Biochemist: The target is an MPN domain-containing protein from Chloroflexota: MKISRRELLLIKQHAEFETPNECCGILGGKNNQVKNVYQIDNVVASPTRYLMDPEQQLKATLDLENRGLEIIGFYHSHTNSEAYPSSTDVRMAVQSGWLDILYILISVKDSEVKAYKIESNGEIIEQDVIICDD

The starting binder is this nanobody, numbered sequentially along the chain: QVQLVESGGGLVRPGGSLRLSCAASGSISGFLFMGWYRQAPGKQRELVARISIGGSTKYADSVKGRFTISRDNAKNAVYLQMNSLKPEDTAVYYCNARDLIGLPNGYWGQGTQVTVSS

Structural biologist: Every structure and outcome here comes from computational prediction, not from measurement.

Biochemist: What would you expect from G to F at position 102, in the binder's CDR3?

Structural biologist: Expect stronger binding, probably. The glycine only grazes target L51, and the phenylalanine finds no consistent partner in this model, though binder I53 gains contact with target L58. The local contacts don't explain the improvement. This design becomes the incumbent.

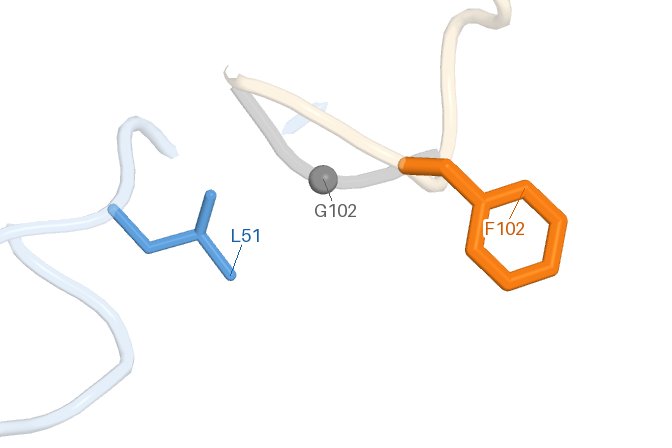
G to F at position 102 near target L51, with the old side chain gray, the new one orange and target residues blue. In every panel, a dashed line is a polar contact in that particular model; the text follows the consensus of the predictions, so the two can differ.

Biochemist: Does R to Q at position 98, also in CDR3, do anything to binding?

Structural biologist: Yes, it's predicted to strengthen it. Like arginine, glutamine hydrogen-bonds to the backbone of target S96 and rests against target W98, but it adds a hydrogen bond to that tryptophan. A shorter, neutral amide may fit this spot better. Binder I101 also reaches target M52, and F102 replaces P104 against target M92. The edit is kept.

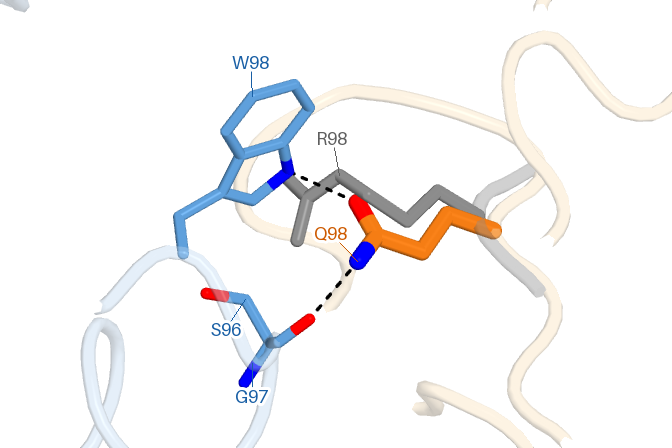
R to Q at position 98, with target S96, G97 and W98.

Biochemist: Is L to D at position 100 of CDR3 an upgrade over the incumbent?

Structural biologist: No, it's a large predicted downgrade. Leucine lies against P54 and Q57 on a target helix, whereas aspartate just brushes P54, and binder I101 loses target M52. In the loop as it stands, the charge may be poorly accommodated, with no hydrogen bond to the target to compensate.

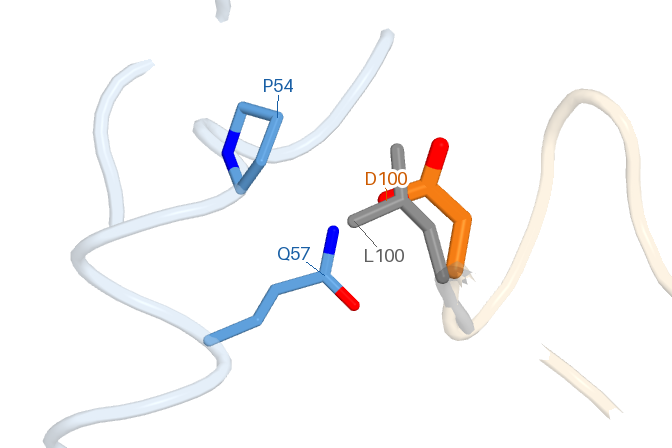
L to D at position 100, with target P54 and Q57.

Biochemist: Tell me if three CDR3 edits together compromise binding: Q to A at position 98, L to D at 100 and N to D at 105.

Structural biologist: Yes, predicted binding is badly compromised. Alanine gives up glutamine's hydrogen bonds to target S96 and W98. The aspartate at 100 hydrogen-bonds to target Q57, while position 105 has no lasting contact either way. Binder F33 loses target T61 and I71, and Y37 loses its bond to the target G97 backbone, despite new contacts from binder L47 and I53. I can't apportion the loss among the edits.

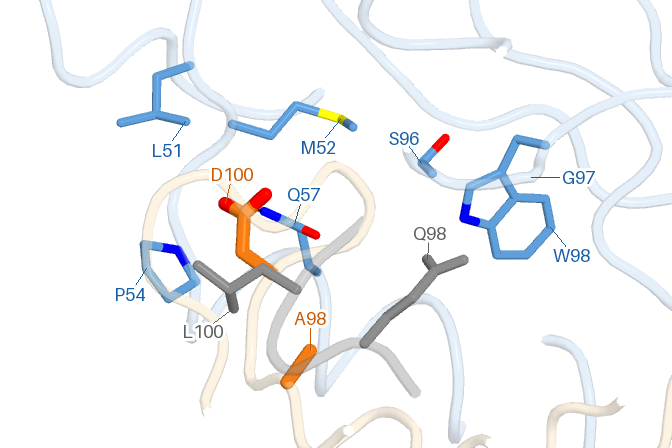
L to D at position 100 and Q to A at 98, with target residues including P54, Q57, S96 and W98.

Biochemist: What would you expect from L to G at position 100?

Structural biologist: Expect roughly unchanged binding. Glycine abandons leucine's contact with target P54 and only skims Q57, so that packing appears dispensable. The earlier aspartate's penalty therefore probably involves more than losing leucine. The incumbent stays.

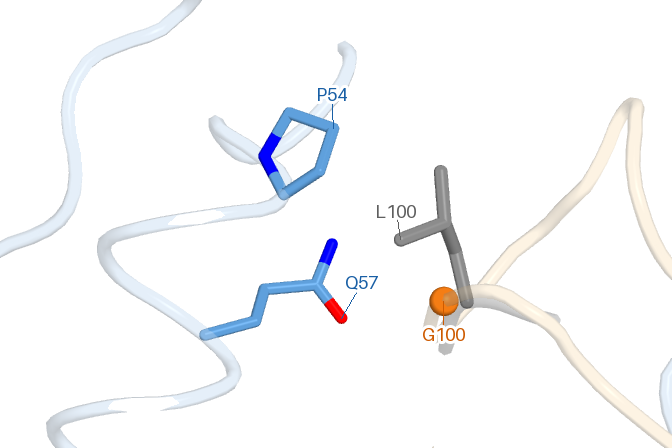
L to G at position 100, with target P54 and Q57.

Biochemist: Does Q to K at position 98 do anything to binding?

Structural biologist: Not really, it's neutral in the prediction. Lysine keeps the bond to the target S96 backbone and lies along G97 and W98, without hydrogen-bonding to the tryptophan. Binder N96 gains a bond to that same backbone, while I101 loses target M52 and Q57. So neither the tryptophan bond nor a neutral side chain seems essential. We keep glutamine.

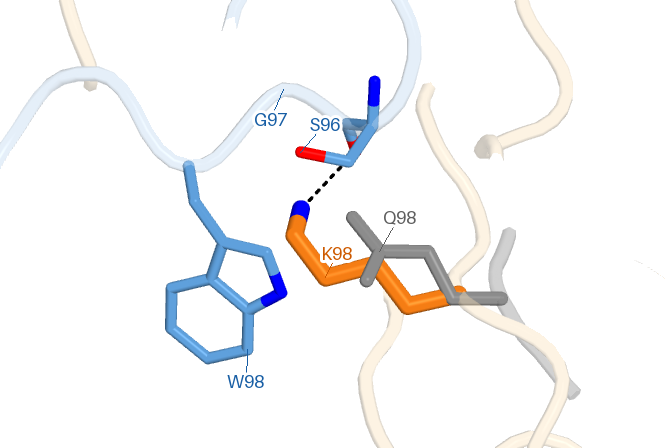
Q to K at position 98, with target S96, G97 and W98.

Biochemist: Is F to T at position 33, in CDR1, an upgrade?

Structural biologist: No, the model makes it a steep downgrade. The ring spans target T61, I71 and W98, and threonine reaches only W98. The binder shifts position: its L100 trades target P54 and Q57 for L58, and I101 loses M52. I infer that a large hydrophobic group here helps seat the whole nanobody.

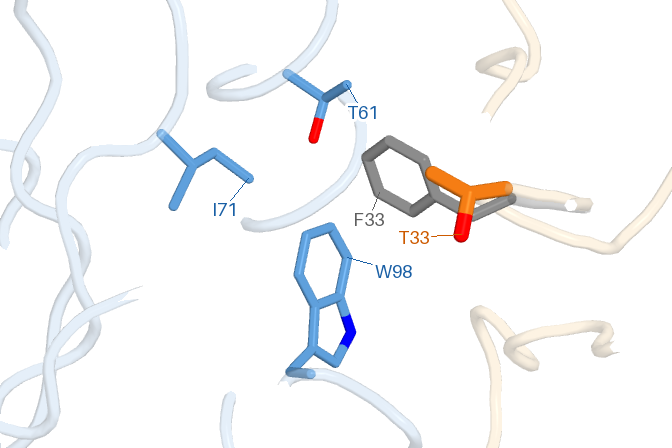
F to T at position 33, with target T61, I71 and W98.

Biochemist: Tell me if F to M at position 102 compromises binding.

Structural biologist: No, predicted binding is intact, at about the same level. In the incumbent, the phenylalanine now nestles among target Y50, M52, F74, M92 and Y103. Methionine keeps the last three and adds A93, while binder I101 loses target M52. This hydrophobic pocket seems to accept a flexible nonpolar chain as well as a ring. Phenylalanine stays.

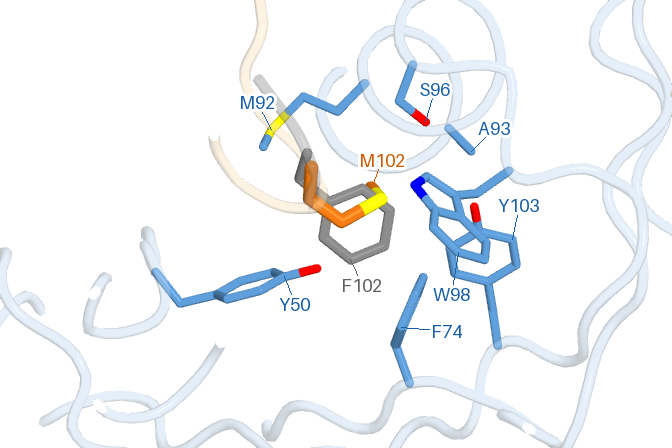
F to M at position 102, with target residues including Y50, F74, M92, A93 and Y103.

Biochemist: What would you expect from L to F at position 32, in CDR1?

Structural biologist: Expect weaker binding, likely. Leucine fits against target Q57, L58 and T61, and phenylalanine retains only L58 and T61. Binder F33, L100 and I101 lose target I71, Q57 and M52 respectively, although P104 and G106 gain M92 and Q95. The ring may be too bulky against this helix, unsettling its neighbours.

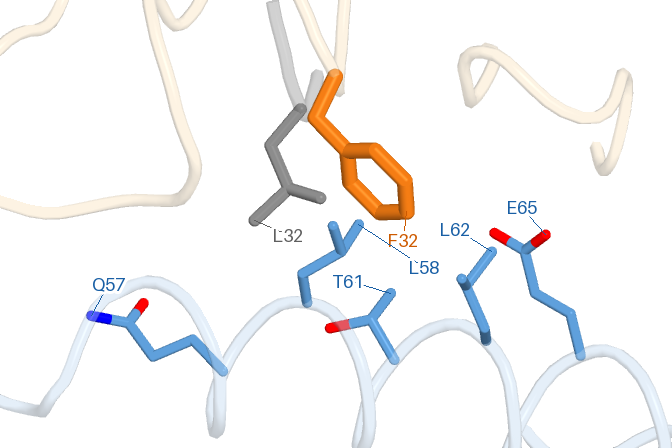
L to F at position 32, with target Q57, L58, T61, L62 and E65.

Biochemist: Does combining L to D at position 100, L to G at 103 and G to N at 106, all in CDR3, do anything to binding?

Structural biologist: Yes, it strengthens predicted binding. The aspartate swaps leucine's packing for a hydrogen bond to target Q57. Position 103 goes from no regular contact to grazing target L51. Asparagine hydrogen-bonds to the target S96 backbone, where glycine merely brushed Q95. Binder L47, Q98 and I101 each lose some packing.

The aspartate that fares so poorly alone is thus acceptable in this company. Perhaps the new glycine lets the loop adjust, or the asparagine secures it, but no edit can be credited alone. All three enter the incumbent.

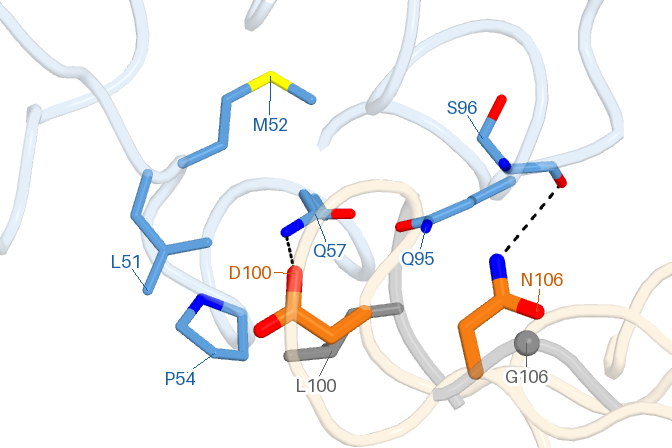
L to D at position 100 and G to N at 106, with target residues including P54, Q57, Q95 and S96.

Biochemist: Is N to L at position 106 an upgrade?

Structural biologist: No, it's a severe predicted downgrade, and the model can't place the binder reliably. Leucine's side chain cannot make asparagine's hydrogen bond to the target S96 backbone. Since glycine serves in earlier designs, the trouble may also be nonpolar bulk beside the polar end of a helix.

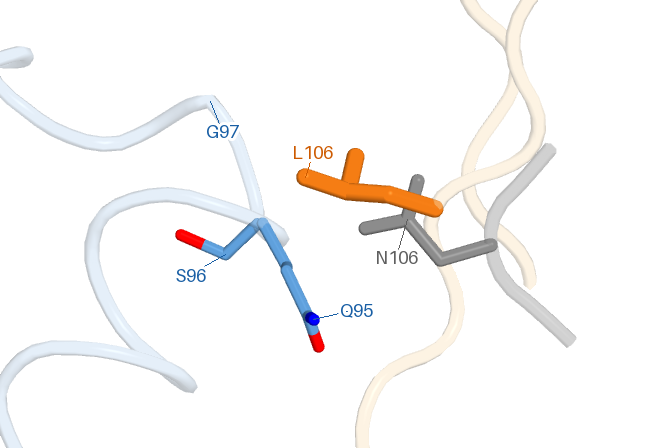
N to L at position 106, overlaid on the earlier design's pose, with target Q95, S96 and G97.

Biochemist: Tell me if D to L at position 99, in CDR3, compromises binding.

Structural biologist: It doesn't; it's predicted to strengthen it. Neither residue touches the target consistently, and the only gain is framework L47 regaining contact with the target's D100. The contacts offer little explanation, though removing a charge beside the binder's own D100 might favor a useful loop shape. This becomes the incumbent.

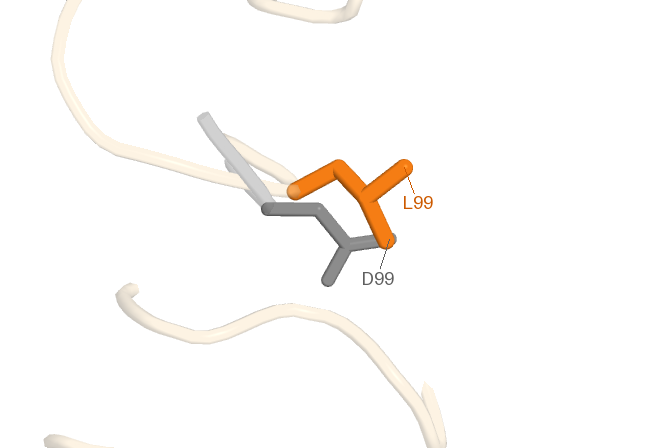
D to L at position 99, with no target residue close enough to be drawn.

Biochemist: What would you expect from R to V at position 50, in CDR2?

Structural biologist: Expect much weaker binding, with no trustworthy modelled arrangement of the complex. Arginine hydrogen-bonds to the target G97 backbone, leans on W98 and forms a salt bridge with the target's D100. Valine has neither the reach nor the charge, which probably accounts for the loss.

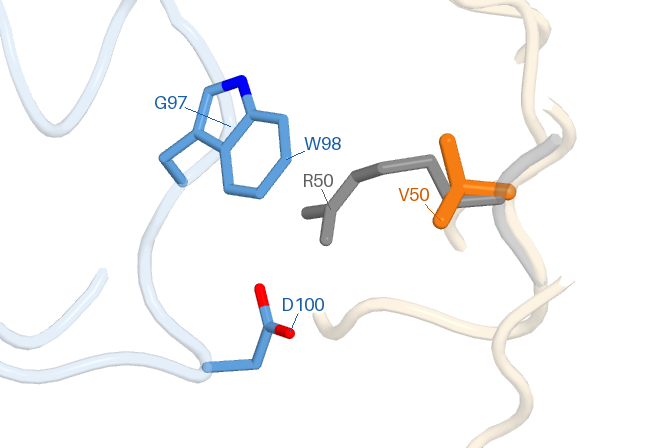
R to V at position 50, overlaid on the earlier design's pose, with target G97, W98 and D100.

Biochemist: Does R to H at position 50 do anything to binding?

Structural biologist: Yes, it sharply weakens predicted binding, and again the binder's placement is uncertain. Histidine can hydrogen-bond, but it's shorter and mostly uncharged at neutral pH. Polarity alone seems insufficient to replace arginine's hold on target G97, W98 and D100.

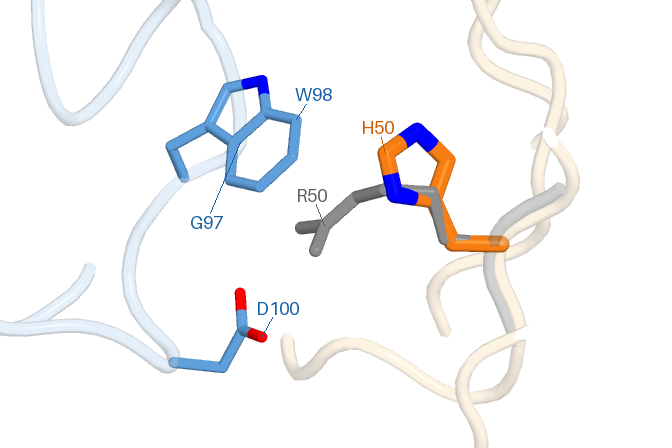
R to H at position 50, overlaid on the earlier design's pose, with target G97, W98 and D100.

Biochemist: Is the combination of L to I at position 32, S to N at 52 and F to Y at 102 an upgrade?

Structural biologist: No, it's a major predicted downgrade, with no dependable complex from which to read new contacts. In the incumbent, L32 meets target Q57, L58 and T61, S52 in CDR2 hydrogen-bonds to target E65, and F102 fills the hydrophobic pocket. Altered branching, a longer polar group or a buried hydroxyl could each interfere, but their effects can't be separated.

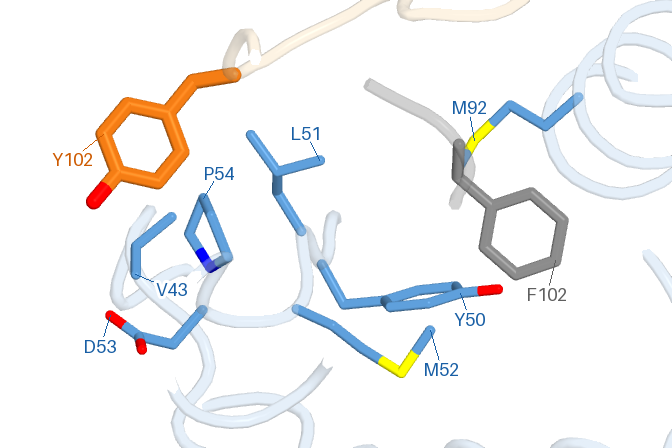
F to Y at position 102, overlaid on the earlier design's pose, with target residues including Y50, L51, M52 and M92.

Biochemist: Which design comes out best overall?

Structural biologist: The incumbent carrying Q98, L99, D100, F102, G103 and N106. Its predicted binding is far better than the starting design's, and its interface is modelled confidently: QVQLVESGGGLVRPGGSLRLSCAASGSISGFLFMGWYRQAPGKQRELVARISIGGSTKYADSVKGRFTISRDNAKNAVYLQMNSLKPEDTAVYYCNAQLDIFGPNNYWGQGTQVTVSS

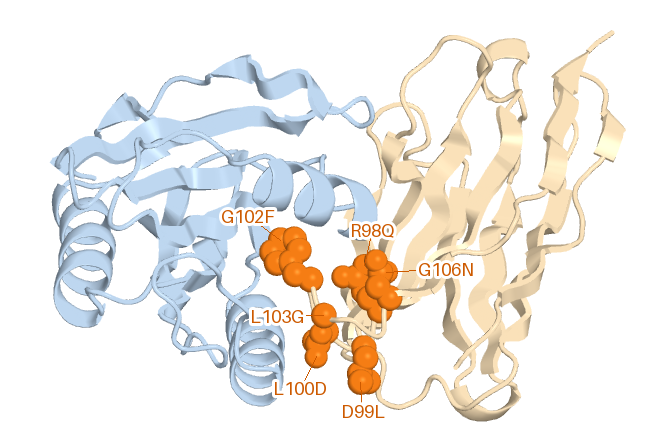
The final complex, with the target pale blue, the binder pale orange and side chains that differ from the start as orange spheres.

Biochemist: So what does this target want from a binder?

Structural biologist: The predictions favor hydrophobic anchors alongside well-placed polar groups. On the binder, that means leucine at 32 against the target's Q57–T61 helical stretch, a large ring at 33 across target T61, I71 and W98, and phenylalanine or methionine at 102 in the pocket around target F74, M92 and Y103.

They favor arginine at 50 for the target's G97, W98 and D100, glutamine or lysine at 98 for the target S96 backbone, and asparagine at 106, which in the final model bonds to the target Q95 backbone. Leucine beats aspartate at 99, apparently indirectly. Binder I101, S52, S56, K58 and framework Y37, Q44, R45, L47 and W108 also contact the target, though none is varied alone.

They disfavor a ring at 32, a small residue at 33, shorter uncharged replacements at 50 and leucine at 106. Aspartate at binder position 100 is best avoided alone, since it's favored only together with G103 and N106.